The binder covers a largely helical patch on the cellobiose-specific EIIB component of a Collinsella PTS system. Alanines, isoleucines and phenylalanines give this surface a nonpolar middle, and acidic side chains line its edges.

Target sequence: MKKVLVCCNTGVTTSLLVTKIKAVAETRGLEIEIEASPISTAADHIGDADAVLLGPQVGFAKEAFEEAGAKNVRVITTEDYATQNAESILDSIESIL

The starting design is a 65-residue minibinder: SPSVEEVLEDANRRLERRIPDPGKVERRKNLIRLIFKRIVKKEADLKSPAQIIRRFEDVGDIMVQ

Predicted structure:
């Protein structure tokens, strides 16, 4: 089972986005585990994650995550985040799941 | 006046006090330090210690959400 770590601004918007991504994955028949984490504790999860999705407001952290050993780090576009476009977001990482 | 490295260490200590983890994990500290280092390297308009401190406070608020 592939694991996806999501690091965005916390709160209702992030929880809704994660829920939508899970629903799209289920529809596509993808067996993935999706977990949200604040950046402050994200290091606990980097070793397990097969992909990391960063919200646009935390895109500055991409290279730091990569240097810390994160795999397949993608920054969610401002448009996809604002529209909660789970289909597009999942498209960006599906080839590596 | 403090060096950029001294400012980064102070910012990291301030952020650690805001993270709810009494054990403090070295991997968390390293990731946070890498984030700040990359911000300083990439954001050319951060030229004084005061500007760097302000940026780190803003980023720290984001990172603990």
């Amino acid at each position: 089972m592939k694991k996806v770590l999501v690091c965005c601004n916390t709160g209702v918007t992030t929880s809704l986005l994660v829920t939508k991504i899970k629903a799209v994955a289920e529809t596509r028949g993808l067996e993935i585990e999706i977990e949200a984490s604040p950046i402050s504790t994200a290091a606990d999860h980097i070793g397990d994650a097969d992909a990391v999705l960063l919200g646009p407001q935390v895109g500055f952290a991409k290279e730091a995550f990569e240097e810390a050993g994160a795999k397949n780090v993608r920054v969610i576009t401002t448009e996809d985040y604002a529209t909660q476009n789970a289909e597009s977001i999942l498209d960006s990482i599906e080839s590596i799941l | 006046s403090p060096s950029v490295e001294e400012v980064l260490e102070d910012a990291n200590r301030r952020l650690e006090r805001r993270i709810p983890d009494p054990g403090k994990v070295e991997r968390r500290k390293n990731l946070i330090r890498l984030i700040f280092k990359r911000i300083v390297k990439k954001e050319a308009d951060l030229k004084s210690p005061a500007q760097i401190i302000r940026r780190f406070e803003d980023v720290g608020d984001i990172m603990v959400q």

Every structure and every effect on binding described here comes from computation, and none has been measured.

At the start, helix 2 of the binder supplies most of the interface. Its Leu31, Leu34 and Ile35 surround target Ala64, and its Ile39 rests against target Phe60. On the same helix, Arg28, Arg38 and Lys42 form salt bridges with target Asp44, Glu67 and Glu63, respectively. Helix 3 adds Val59 against target Phe60 and Met63 against the target's own Ile39. Each round makes one substitution in the incumbent, the best design so far, and is judged against it.

## Round 1: Met63Asp

Met63Asp, in helix 3, is predicted to destabilize the complex. The methionine lies against target Ile39, while the aspartate variant cannot be placed reliably on the target, so its contacts are unknown. A short, charged side chain is probably a poor partner for isoleucine, which offers nothing to replace the water a carboxylate gives up. The starting design remains the incumbent.

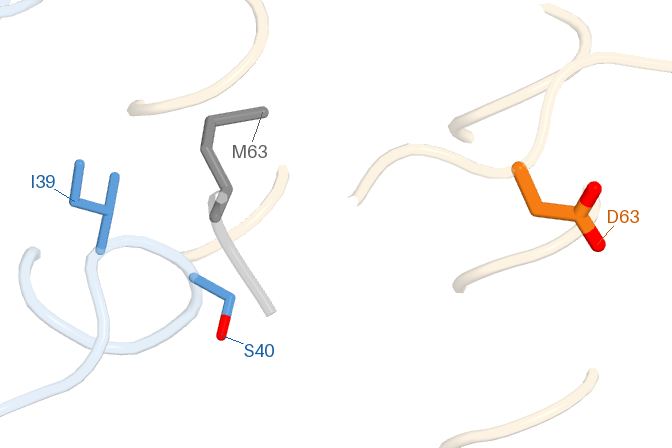
Met63Asp near target Ile39 and Ser40, with the variant laid onto the earlier design's pose, the old side chain in gray, the new one in orange and target residues in blue. Dashes in these pictures mark polar contacts in a single prediction; the text counts only contacts that most of the models share.

## Round 2: Arg38Lys

Arg38Lys, in helix 2, gives a poorer predicted binder and is set aside. Arginine leans on target Glu63 and pairs with target Glu67, but no dependable binding geometry emerges with lysine. Since both residues are positive, charge alone seems insufficient here, and the flat guanidinium group may fit between the glutamates better than a small amine does.

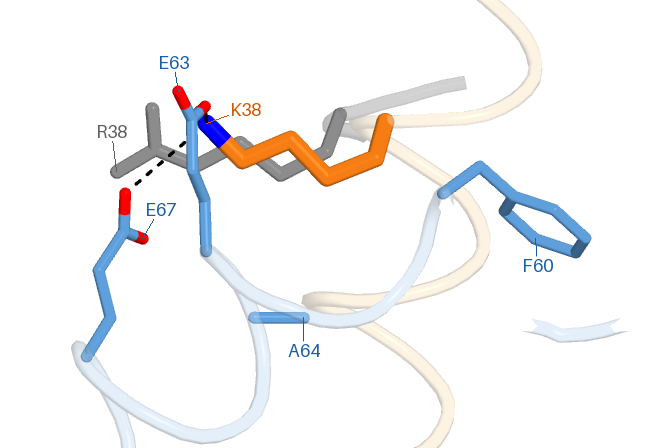
Arg38Lys with target Phe60, Glu63, Ala64 and Glu67.

## Round 3: Val59Ile

The predicted effect of Val59Ile, in helix 3, is neutral. Both side chains touch target Phe60, and the extra carbon of isoleucine finds no new partner. Either branched hydrophobic residue appears adequate beside the ring, and the incumbent keeps valine.

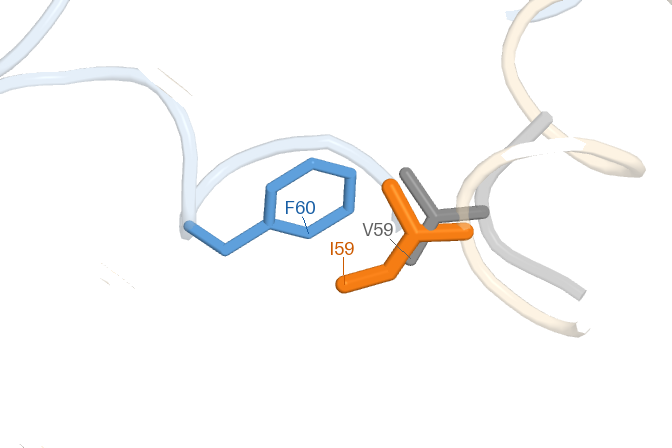
Val59Ile beside target Phe60.

## Round 4: Arg38His

Arg38His is expected to enhance affinity greatly. Histidine preserves the packing against target Glu63, adds contact with target Ala64, and exchanges the salt bridge to target Glu67 for a hydrogen bond. One helical turn away, binder Lys42 also settles against target Glu63.

A compact polar ring plausibly suits this boundary between nonpolar and acidic surface, because it can sit close to the alanine while still engaging a carboxylate. The His38 variant becomes the incumbent.

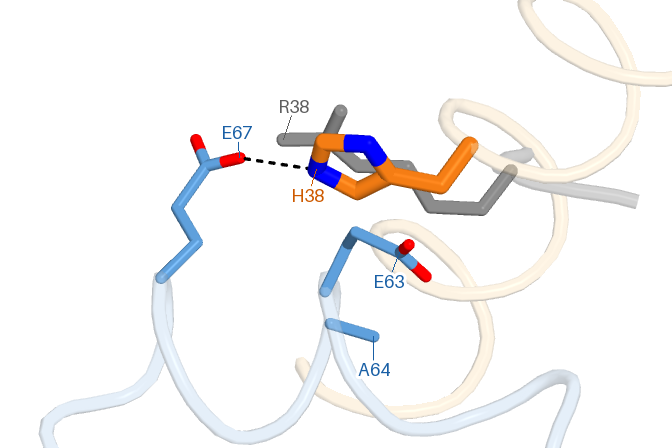
Arg38His with target Glu63, Ala64 and Glu67.

## Round 5: Arg28Met

For Arg28Met, in helix 2, the predicted effect is negative. Arginine contacts target Thr41 and forms a salt bridge with target Asp44, whereas methionine gives up both and touches target Ser40. This edge of the site is polar, so a nonpolar contact probably cannot make up for the lost charge pair. Arg28 stays.

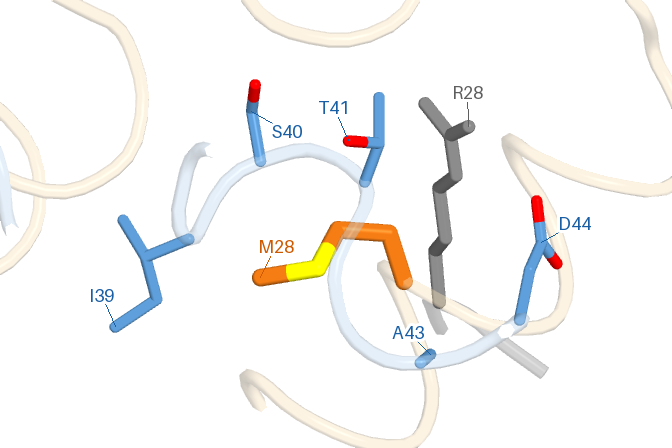
Arg28Met with target Ile39, Ser40, Thr41, Ala43 and Asp44.

## Round 6: Leu34Arg

Leu34Arg, in helix 2, is predicted to destabilize the complex severely and is not kept. Leucine lies across target Ala64, Glu67 and Ala68, while the placement of the arginine variant is uncertain. The nearby glutamate might seem to invite a positive charge, but the rest of this spot consists of alanine methyl groups, which likely favor a hydrophobic cover.

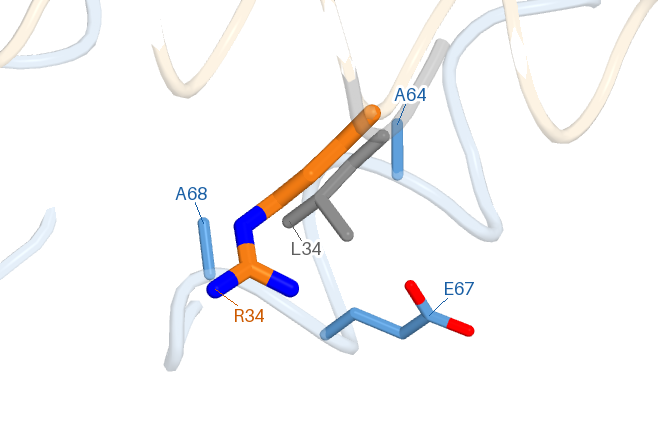
Leu34Arg facing target Ala64, Glu67 and Ala68.

## Round 7: Leu34Val

With Leu34Val, the design is a much poorer predicted binder. The variant yields no trustworthy bound arrangement to compare with leucine's fit over target Ala64, Glu67 and Ala68. Valine is nonpolar but shorter, and its branching next to the backbone is less favorable in a helix. Together with round 6, this suggests that the position needs leucine's reach and shape as well as its hydrophobicity. The incumbent retains Leu34.

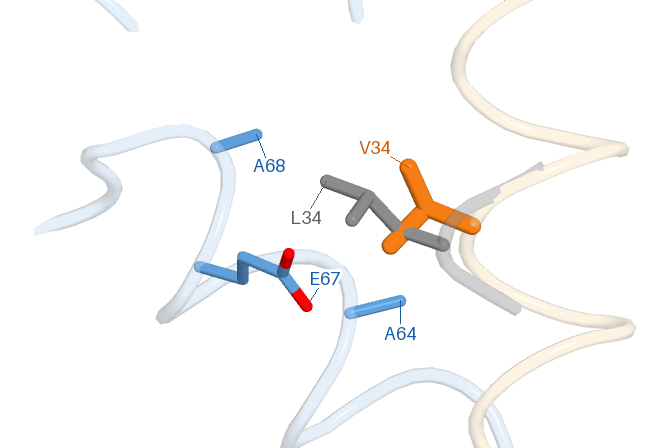
Leu34Val facing target Ala64, Glu67 and Ala68.

## Round 8: Arg55Phe

Arg55Phe, in helix 3, is expected to reduce affinity sharply. Arginine only grazes target Phe60, and phenylalanine makes fuller contact with it, but other interactions change too. Binder Leu31 gains contact with target Ile46, and binder Ile35 with target Ile39. Binder Met63 moves from target Ile39 to Ser40, and the incumbent's salt bridge from binder Arg27 to target Asp44 disappears.

The new aromatic contact may come at the expense of the wider fit, although no single rearrangement can be blamed. Arg55 is retained.

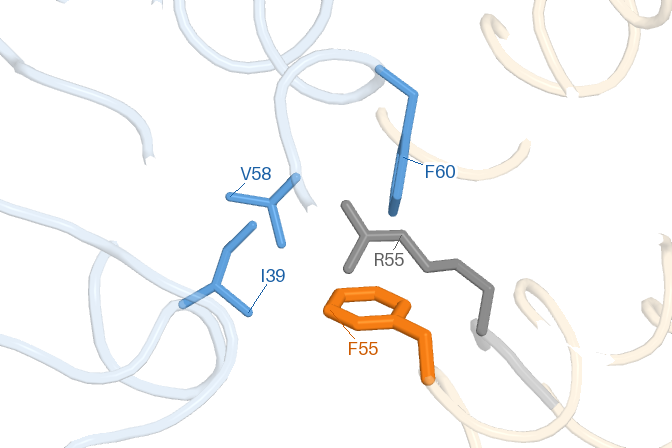
Arg55Phe with target Ile39, Val58 and Phe60, the old binder laid onto the new pose.

## Round 9: Arg27Trp

The predicted effect of Arg27Trp, in helix 2, is strongly negative. Arginine pairs with target Asp44, and the position of the tryptophan variant on the target is unresolved. Tryptophan cannot supply that charge pair, and its bulky ring may also be hard to accommodate at a polar edge. This round cannot separate the two explanations, and the incumbent is unchanged.

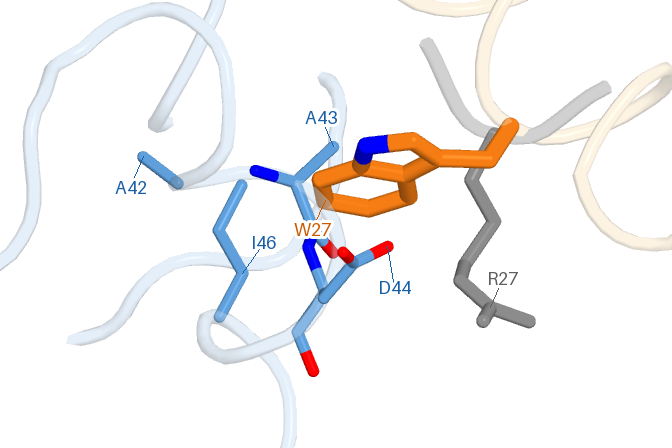
Arg27Trp near target Ala42, Ala43, Asp44 and Ile46, with the variant laid onto the earlier design's pose.

## Round 10: Ile62Val

Ile62Val, in helix 3, is expected to reduce affinity and is dropped. Isoleucine rests on target Phe60, while valine merely brushes target Ile39 and Ser40. The bridge between binder Arg27 and target Asp44 is also lost. The simplest reading is that valine is too short to pack well against the target from this position.

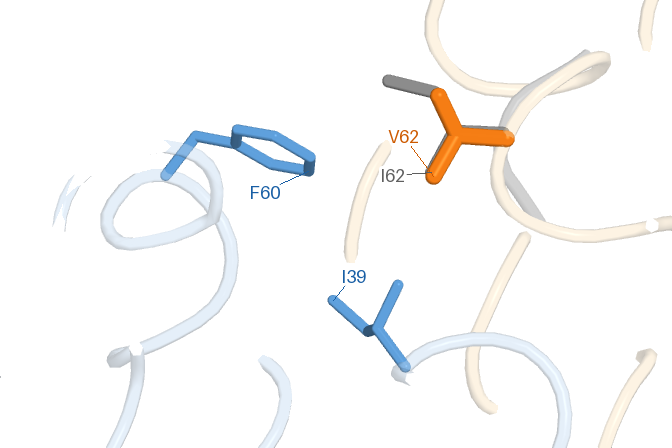
Ile62Val with target Ile39 and Phe60.

## Round 11: Ala44Gly

Ala44Gly, in the binder's helix 2, produces a far poorer predicted binder. Neither residue has a persistent contact with the target, yet the binder shifts, losing the packing of its Lys42 on target Glu63 and of its Met63 on target Ile39. Glycine makes a backbone more flexible and favors helices much less than alanine, so the substitution may loosen the structure that positions those side chains. Alanine stays.

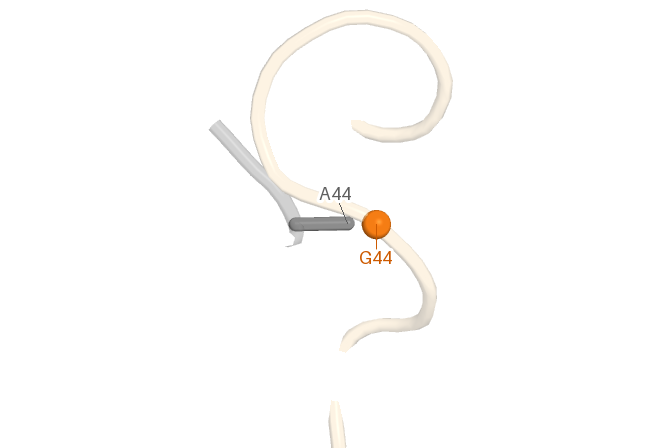
Ala44Gly in the binder, with no target residue close enough to be drawn.

## Round 12: His38Tyr

His38Tyr is predicted to destabilize the complex by a wide margin. Like histidine, tyrosine touches target Glu63 and Ala64 and hydrogen-bonds to target Glu67, and it also packs against that glutamate. Elsewhere, binder Arg27 loses its bridge to target Asp44.

The local contacts do not explain so large a decline. The longer side chain may alter how helix 2 sits, but that is conjecture. His38 remains in the incumbent.

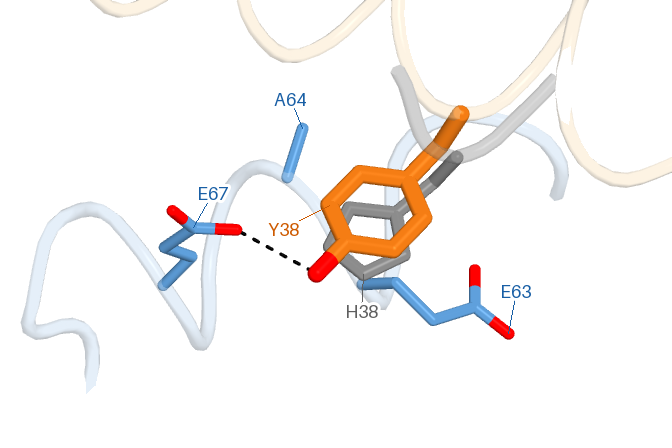
His38Tyr with target Glu63, Ala64 and Glu67.

## Round 13: Ile62Met

Ile62Met gives a better predicted binder. Methionine keeps isoleucine's contact with target Phe60 and extends to target Asn9 and Ile39. Reach is a plausible reason, since the ranking at this position rises from valine through isoleucine to the longer, more flexible methionine.

The bridge from binder Arg27 to target Asp44 is lost here as well, so its loss alone is a doubtful explanation for the earlier declines. Met62 is carried forward with His38 in the new incumbent.

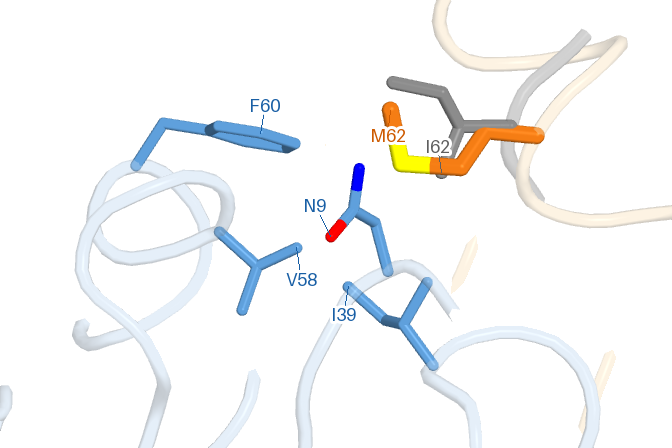
Ile62Met with target Asn9, Ile39, Val58 and Phe60.

## Round 14: Ile35Arg

Ile35Arg, in helix 2, is expected to reduce affinity greatly. Isoleucine sits in the middle of the interface against target Phe60, Ala61 and Ala64, and with arginine no convincing complex is obtained. Keeping the same arrangement would probably bury a long, charged side chain among nonpolar groups that cannot compensate for it. The incumbent keeps Ile35.

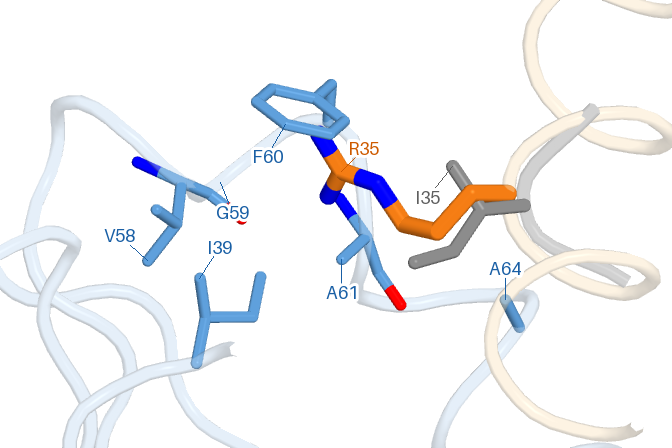
Ile35Arg near target Ile39, Phe60, Ala61 and Ala64, with the variant laid onto the earlier design's pose.

## Round 15: Phe56Leu

Phe56Leu, in helix 3, is predicted to stabilize the complex. Neither side chain consistently touches the target. The change at the interface is that binder Ile39 regains the contact with target Phe60 seen in the starting design. A smaller residue may let the binder's helices settle differently, though the contacts do not establish that mechanism. Leu56 joins the incumbent.

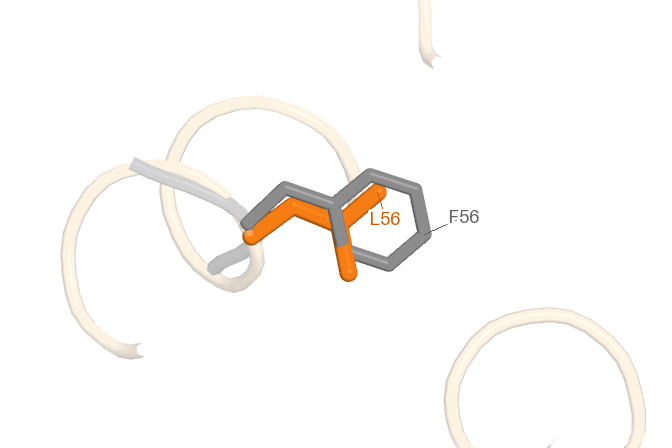
Phe56Leu in the binder, with no target residue near enough to be drawn.

## Round 16: Ile19Val

Ile19Val, in a binder loop, leaves predicted affinity about the same. Neither residue maintains contact with the target, and the loop apparently tolerates the loss of one carbon. The incumbent keeps Ile19.

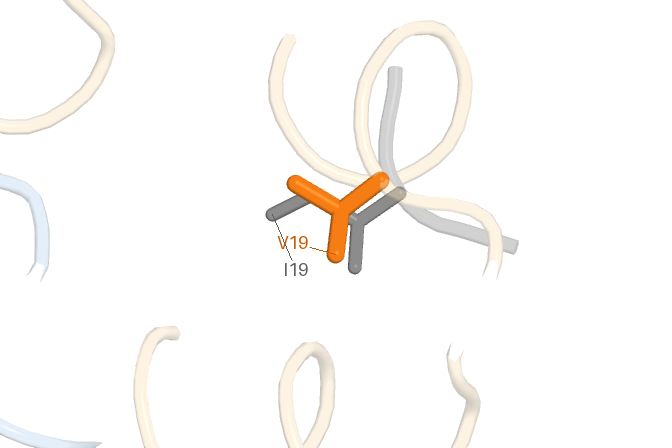
Ile19Val in the binder, with no target residue within drawing range.

## The resulting design

The best design overall carries Arg38His, Phe56Leu and Ile62Met, and is a far better predicted binder than the start.

Final sequence: SPSVEEVLEDANRRLERRIPDPGKVERRKNLIRLIFKHIVKKEADLKSPAQIIRRLEDVGDMMVQ

Its interface is modelled with confidence. Binder His38 retains the contacts from round 4, while binder Met62 now packs only against target Ile39. Binder Lys24 touches target Asp44, and binder Lys37 forms a salt bridge with target Glu67. Binder Lys42 both pairs with target Glu63 and hydrogen-bonds to the backbone of target Phe60.

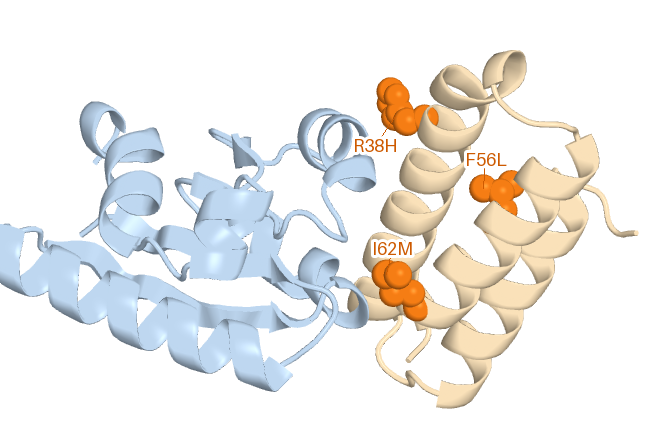
The whole final complex, with the target in pale blue, the binder in pale orange and the side chains introduced by Arg38His, Phe56Leu and Ile62Met as orange spheres.

## What this target wants from a binder

The predictions favor a helix that lays aliphatic side chains over the surface around target Phe60 and Ala64. Binder Leu31, Leu34, Ile35 and Ile39 fill that role, although only positions 34 and 35 are tested. Helix 3 completes the nonpolar cover, with valine or isoleucine at 59 against target Phe60 and methionines at 62 and 63 reaching target Ile39.

Along the acidic edges, the models favor positive residues such as binder Arg28, with the untested Lys37 and Lys42 making similar charge pairs. At binder position 38, which meets both alanine and glutamate, histidine ranks above arginine, lysine and tyrosine. Away from direct contact, the binder fares better with alanine at 44 and leucine at 56.

The predictions argue against introducing charge at binder positions 34, 35 and 63, shortening 34 or 62 to valine, and placing glycine at 44. They also disfavor exchanging the binder's arginines at 27, 28 and 55 for the hydrophobic residues tried, even where the replacement makes a new contact.